The target is a GINS subunit domain-containing protein.

Target sequence: MPKEKQDKKEKSIDKLKVNYTKLQKKYSLPSFDDLNEEFSIEKVADHETEYLLREVRRMVAEKVFNYLRTVETLINPTNAPMFVFSIVKSLKENDKKTLTDIYKELAKNELELIKLDLKYSEEKEAEFIKKAYKVWEKNSKILLGIIDSVEKNWDAKSELSGKSYFG

Starting minibinder: GLSEQEIELLLFKAWLQARLNPNDPDRIRRFARDLQSDDVYAEFRDDGRGIYHLYIRARDRGRDYDYYFRYDRDRDRLTFRADN

In silico complex, binder last:
């Protein structure tokens, strides 16, 4: 990125942080850094907006939707690449139940997203962001934990398989 | 070299990055960089047109296996291909 464009982008992000912080104080929202770590909300600075919390909420909702779609594929991998199907076959029944519970918890607010897009309400956007972030903090690491468990099971199988063959 | 299961886990992690972070290709680029090893070559390319590519070459018992992910952000479409 040219030096001049990089400087302009950094100033746009700084302006976004300042404007967000005012709304954070008004509505008791999560910090910019906390949301940005999970949802890349600095991308809102790419375009000017009169509806800052709508754009932040859209970034949050997009990540949640992508996570839901991913979890749904792990529950029912009908159109997934073969390596995804191989991972799903390695999942224990408790893992599958956990994924289903994550899906249900994260999906509760889909209708509210439609309503938020129809008519802007800064207060309702803020309430959605707070609720979605709380649910995200609770659930998002669980998927990573399941993947870590699959990896450890494969390592343990490899070691045990080697021992079984040699005695 | 990588076992078949290790390659499948590698591809799953790559797939997961593309599914979870479609609007943040920098995370995928960092993933590709962190993936590099004696047995794995990974290359990320953002063509600047809303499409990005992740190429992975994995070595198993002296044989190379080539894998390609292509994500089209405008169409929200991820495709995968293996040339083996």
């Amino acid at each position: 990125m040219p030096k001049e464009k990089q400087d302009k982008k950094e100033k746009s992000i700084d302006k976004l942080k300042v404007n967000y912080t005012k709304l954070q104080k008004k509505y008791s929202l999560p910090s910019f850094d906390d949301l940005n770590e999970e949802f890349s909300i600095e991308k809102v600075a790419d375009h000017e907006t009169e509806y800052l919390l709508r754009e932040v909420r859209r970034m949050v909702a997009e990540k949640v939707f992508n996570y839901l779609r991913t979890v749904e594929t792990l529950i029912n991998p009908t159109n997934a690449p073969m390596f995804v199907f191989s991972i799903v076959k390695s999942l224990k029944e408790n893992d599958k139940k956990t994924l289903t519970d994550i899906y249900k918890e994260l999906a509760k607010n889909e209708l509210e997203l439609i309503k938020l897009d129809l008519k802007y309400s800064e207060e309702k956007e803020a309430e959605f962001i707070k609720k979605a972030y709380k649910v995200w903090e609770k659930n998002s690491k669980i998927l990573l934990g399941i993947i870590d468990s699959v990896e450890k099971n494969w390592d343990a199988k490899s070691e045990l398989s080697g021992k079984s063959y040699f005695g | 070299g990588l076992s078949e299961q290790e390659i499948e886990l590698l591809l799953f992690k790559a797939w997961l990055q593309a599914r979870l972070n479609p609007n943040d290709p920098d995370r995928i680029r960092r993933f590709a960089r962190d993936l590099q090893s004696d047995d794995v070559y990974a290359e990320f390319r953002d063509d600047g047109r809303g499409i990005y590519h992740l190429y992975i070459r994995a070595r198993d018992r002296g044989r190379d296996y080539d894998y390609y992910f292509r994500y089209d952000r405008d169409r929200d479409r991820l495709t995968f291909r293996a040339d083996n």

All structures and binding changes described here are computational predictions, not experimental observations.

Problem: What happens when the binder's Arg19 goes to Tyr and Leu20 to Glu, both in the first helix, and Asn23 to Lys in the following loop?

Solution: The design ranks far worse and cannot be placed reliably, so the starting binder remains the template. Originally, Arg19 only grazes the target, Leu20 rests against target Tyr67 and Thr70, and Asn23 hydrogen-bonds to target Glu62. Putting a charge in leucine's nonpolar contact may be costly, though any of the changes could contribute.

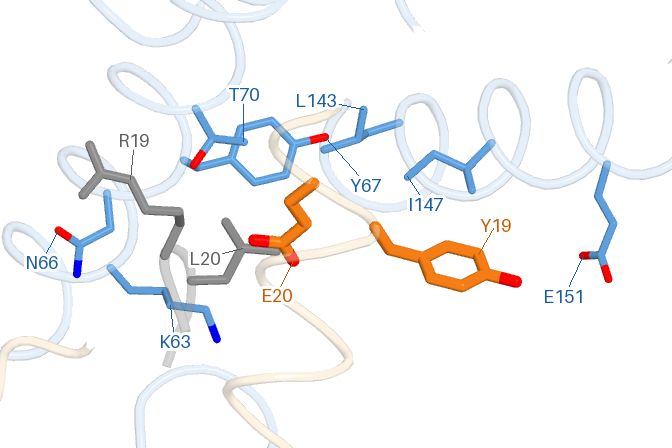
Arg19 to Tyr and Leu20 to Glu, overlaid on the earlier pose near target Asn66, Tyr67 and Thr70, with old side chains gray, new ones orange and target residues blue. Here and below, any dashes link polar atoms that lie close in one sampled model; a bond that most other predictions lack is treated as absent in the text.

Problem: How does the binder fare with Gln5 to Asn and Glu6 to Gln, early in the first helix?

Solution: This is a predicted gain, and the design becomes the template. Asn5 keeps glutamine's contact with target Trp154 and adds a hydrogen bond involving the backbone. Position 6 stays peripheral, brushing target Asp155 instead of Trp154. The new bond may help, as may removing a negative charge near Asp155.

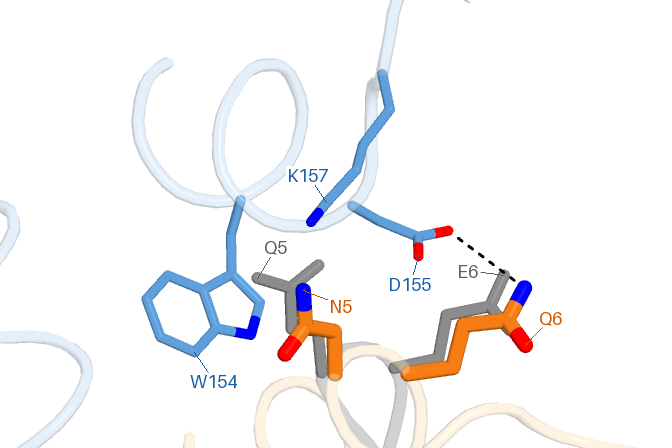
Gln5 to Asn and Glu6 to Gln beside target Trp154, Asp155 and Lys157.

Problem: What follows from Leu11 to Trp in the binder's first helix and Tyr71 to Gln in its third strand?

Solution: The calculation disfavors the pair. Trp11 keeps leucine's contact with target Phe83 and reaches Phe166, while Gln71 gives up a faint contact with target Arg69. Binder Tyr67 replaces binder Phe69 against Phe83, suggesting that the bulky tryptophan disturbs the surrounding fit.

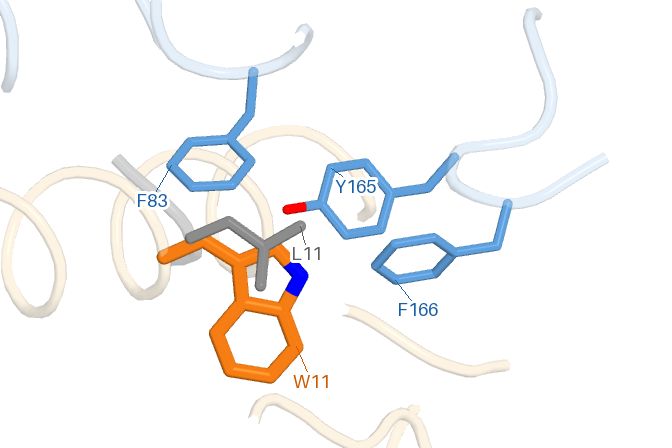
Leu11 to Trp near target Phe83, Tyr165 and Phe166.

Problem: What is the effect of Leu11 to Gln, with Pro25 to Ala in the binder's second helix and Phe80 to Met in its fourth strand?

Solution: The design ranks worse. Gln11 still meets target Phe83, but Ala25 drops a marginal contact with target Lys43, and Met80 loses phenylalanine's hold on target Pro81 and Phe83. Binder Phe69 also leaves Phe83. Thinner hydrophobic cover around that ring is a plausible cause.

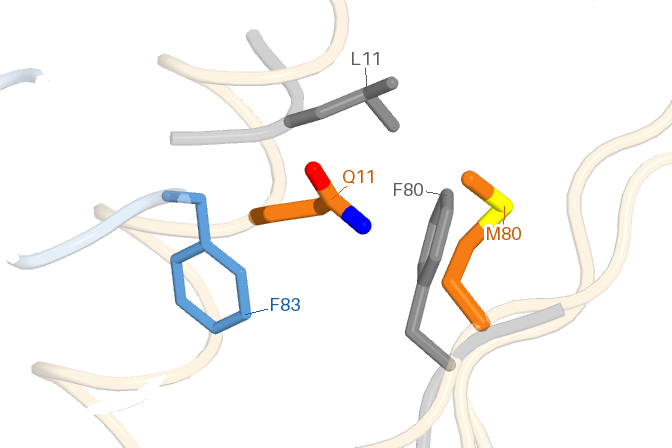
Phe80 to Met and Leu11 to Gln around target Phe83, with the old binder overlaid on the new pose.

Problem: How do Phe12 to Leu in the binder's first helix, Pro22 to Arg in the loop after it, and Phe80 to Leu perform?

Solution: A large loss is predicted, with no trustworthy binding pose. In the template, Phe12 nestles among target Leu74, Val84 and Ile87, Pro22 meets target Asn66, and Phe80 covers target Pro81 and Phe83. Leucines may underfill the aromatic sites, and arginine may loosen the loop.

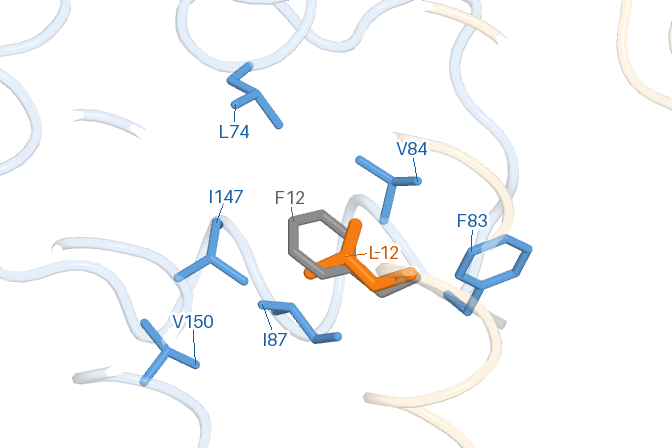
Phe12 to Leu among target Leu74, Val84 and Ile87.

Problem: What happens with Gln6 to Arg and Phe80 to Met in the binder?

Solution: The result is a predicted loss. Arg6 turns a glancing contact with target Asp155 into a salt bridge, and binder Arg27 gains one with target Glu38. Met80, however, touches target Phe83 without reaching Pro81. Added charge pairs may not make up for losing a broad, flat ring.

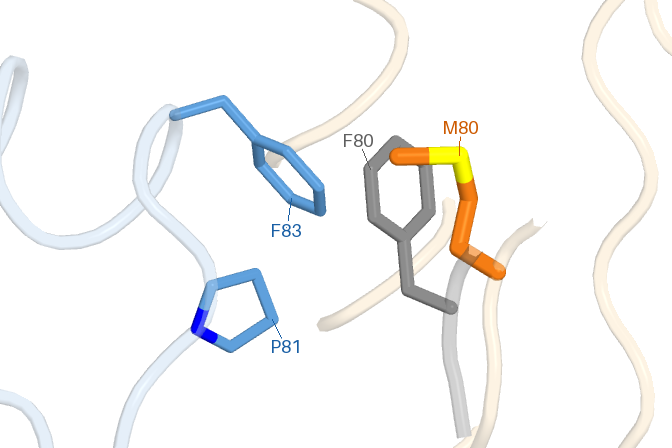
Phe80 to Met beside target Pro81 and Phe83.

Problem: How does the calculation treat Leu11 to Ser together with Phe69 to Val in the binder's third strand?

Solution: It strongly disfavors them. Ser11 still touches target Phe83, but Val69 no longer does, and binder Phe80 loses both Pro81 and Phe83. Although binder Leu78 comes into contact, shrinking these side chains probably unsettles the hydrophobic cluster.

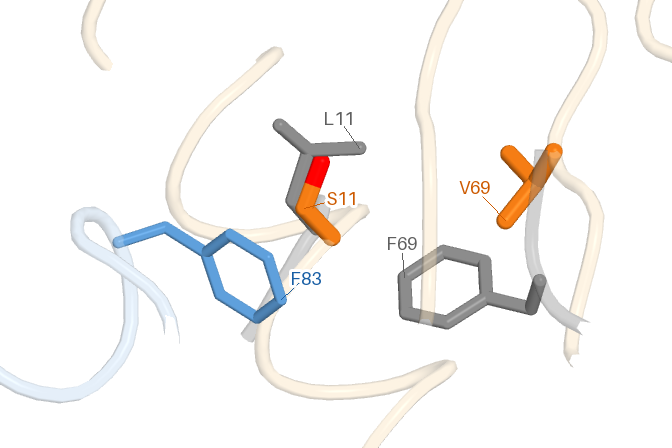
Leu11 to Ser and Phe69 to Val around target Phe83.

Problem: What comes of Leu9 to Lys in the binder's first helix and Asp76 to Glu in its fourth strand?

Solution: The design ranks far worse. Lys9 keeps leucine's contact with target Glu151, meets Trp154 and forms a salt bridge with Asp155. Glu76 preserves the salt bridge to target Arg69. Meanwhile, binder Phe12 trades target Val84 for Trp154, and binder Arg19 loses target Thr70, so the helix may sit less well.

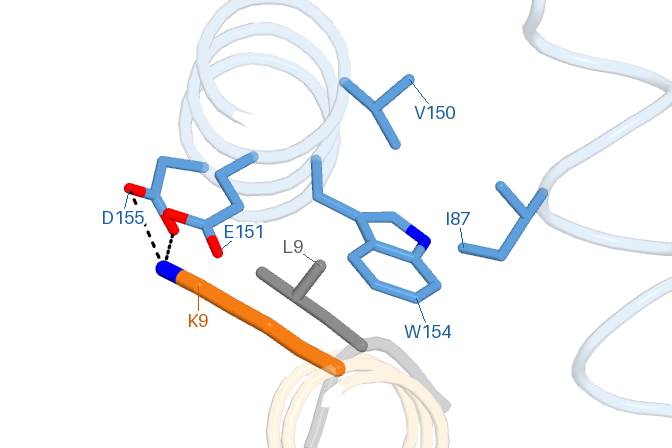
Leu9 to Lys near target Glu151, Trp154 and Asp155.

Problem: What do Ser3 to Thr, in the binder's opening loop, and Leu16 to His, in its first helix, do?

Solution: They bring a large predicted loss and an uncertain placement. In the template, Ser3 only skims target Asp155, whereas Leu16 lies against target Ile147. A polar histidine facing that nonpolar side chain is the likelier cause, though it is not tested alone.

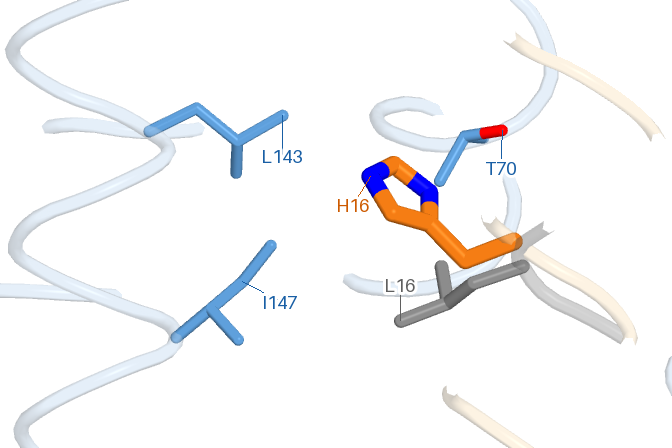
Leu16 to His near target Thr70, Leu143 and Ile147.

Problem: How does the binder respond to Asn5 to Val, Leu20 to Arg and the loop change Asp24 to Asn?

Solution: The combination is strongly disfavored, and no dependable pose emerges. The template's Asn5 bonds to target Trp154, Leu20 covers target Tyr67 and Thr70, and Asp24 grazes target Ser40. Either charge at position 20 has now accompanied a large predicted loss, suggesting a preference for a nonpolar residue.

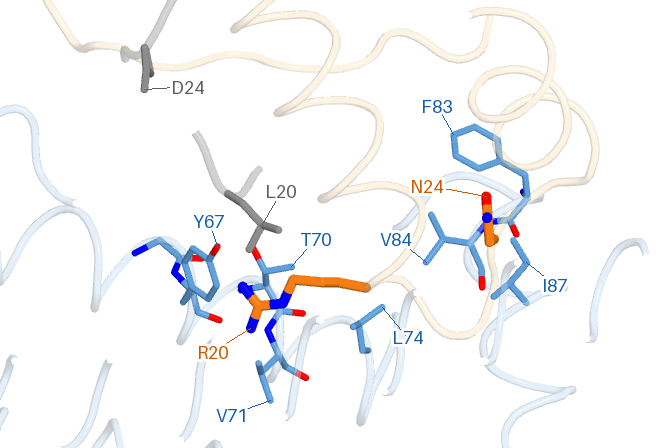
Leu20 to Arg and Asp24 to Asn, overlaid on the earlier pose, with target Asn66, Tyr67 and Thr70.

Problem: What happens with Leu9 to Phe, plus Arg27 to Tyr in the binder's second helix?

Solution: The design ranks much worse. Phe9 extends beyond target Glu151 to Ile87, Ile147, Val150 and Trp154, but binder Glu8 loses Trp154, and binder Trp15 and Arg19 lose target Thr70. Tyr27 relieves a like-charge approach to target Lys63 but forfeits arginine's hydrogen bond to the backbone of target Glu37. That loss, or crowding by Phe9, may outweigh the added contacts.

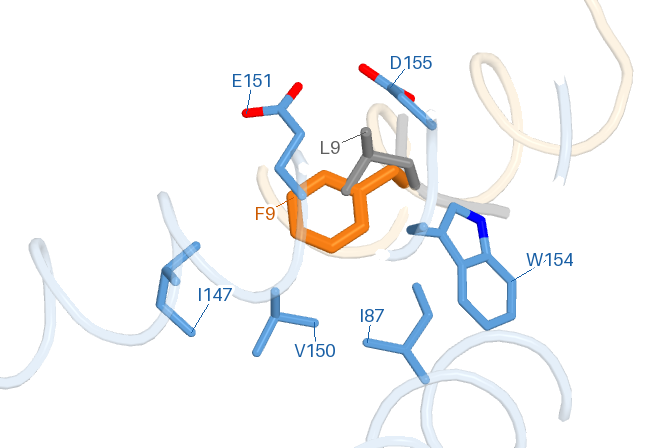
Leu9 to Phe among target Ile87, Ile147, Val150, Glu151 and Trp154.

Problem: What is the outcome of Ala18 to Leu in the binder's first helix, Asp60 to Arg in its second strand, and Asp76 to Arg?

Solution: The calculation favors this design, which becomes the template. Positions 18 and 60 make no lasting target contact before or after, and Arg76 replaces a salt bridge to target Arg69 with a like-charge approach. These contacts do not explain the predicted gain. The effect may be indirect: binder Glu8 gains a hydrogen bond to target Ser86, and binder Asn23 engages target Ser40 and Lys43.

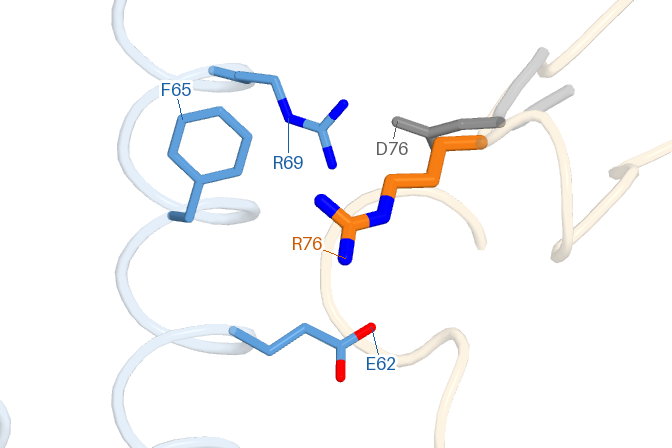
Asp76 to Arg near target Glu62, Phe65 and Arg69.

Problem: How do the binder loop changes Pro22 to Ala, Arg61 to Asp and Asp74 to Arg fare?

Solution: A large loss is predicted. Ala22 retains little of proline's contact with target Asn66, the binder shifts, and its Asn23 loses target Ser40, Lys43 and Met59. Positions 61 and 74 stay clear of the target. Proline's rigid ring may be what holds Asn23 in place.

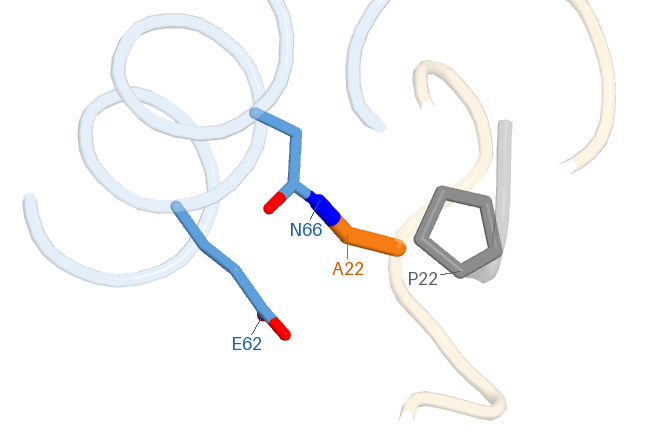
Pro22 to Ala beside target Glu62 and Asn66.

Problem: What about Leu10 to Ile in the binder's first helix, with Pro22 to Ala and Asp74 to Arg?

Solution: This design also ranks far worse, and its placement is unreliable. Of these template residues, only Pro22 steadily touches the target, at Asn66, so its replacement is again the main suspect.

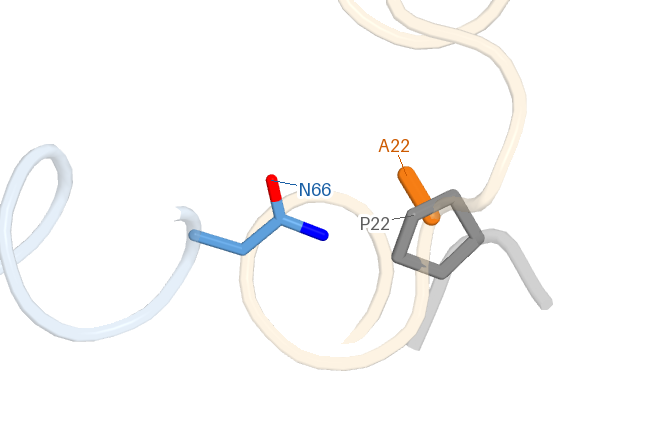
Pro22 to Ala beside target Asn66.

Problem: What happens with only Arg61 to Asp and Asp74 to Arg in the binder?

Solution: The ranking is essentially unchanged, and the template stays. Neither position makes a steady target contact with either charge. Since adding Pro22 to Ala to this pair gives a large predicted loss, the comparison points to the proline as important.

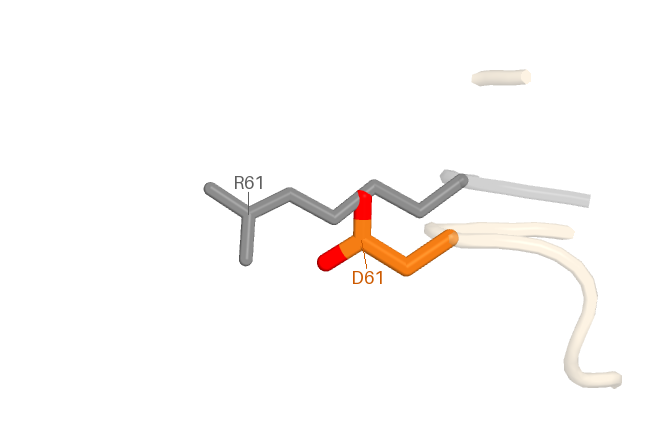
Arg61 to Asp, with no target residue close enough to be drawn.

The best design carries Gln5 to Asn, Glu6 to Gln, Ala18 to Leu, Asp60 to Arg and Asp76 to Arg. It ranks far better than the starting binder, and its interface is predicted with confidence.

Final sequence: GLSENQIELLLFKAWLQLRLNPNDPDRIRRFARDLQSDDVYAEFRDDGRGIYHLYIRARRRGRDYDYYFRYDRDRRRLTFRADN

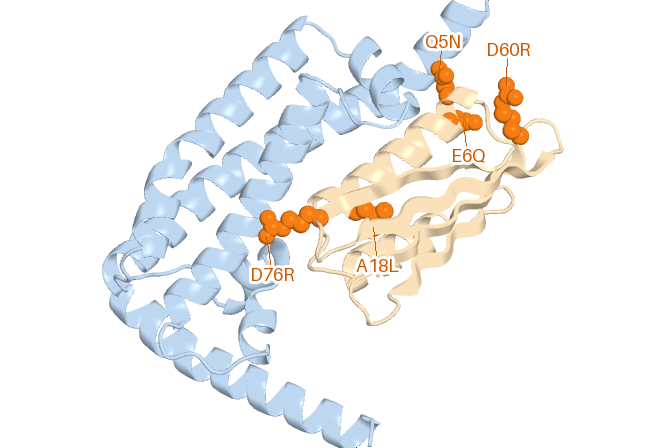
The final complex, with the target pale blue, the binder pale orange and side chains that differ from the start as orange spheres.

For this target, the predictions favor a helix with a well-fitted hydrophobic face. Binder Phe12 and Trp15 supply aromatic rings against target Leu74 and Val84, while leucines at 9, 16 and 20 meet target Trp154, Ile147 and Tyr67, respectively. Binder Leu11, Phe69 and Phe80 surround target Phe83.

Polar contacts complete the favored interface: binder Asn5 with target Trp154, Glu8 with Ser86, Lys13 with Glu151, Arg19 with Thr70 and Thr73, and Arg27 with the Glu37 backbone. Rigid binder Pro22 appears to position Asn23 against target Ser40 and Glu62.

The calculation disfavors designs that replace this proline, shrink the interface phenylalanines, add bulk at binder positions 9 or 11, or put polar or charged groups in place of the contacting leucines. Most of this evidence comes from combined changes, so individual roles remain inferences. Extra salt bridges do not guarantee a predicted gain, and preserving the hydrophobic fit appears to matter more.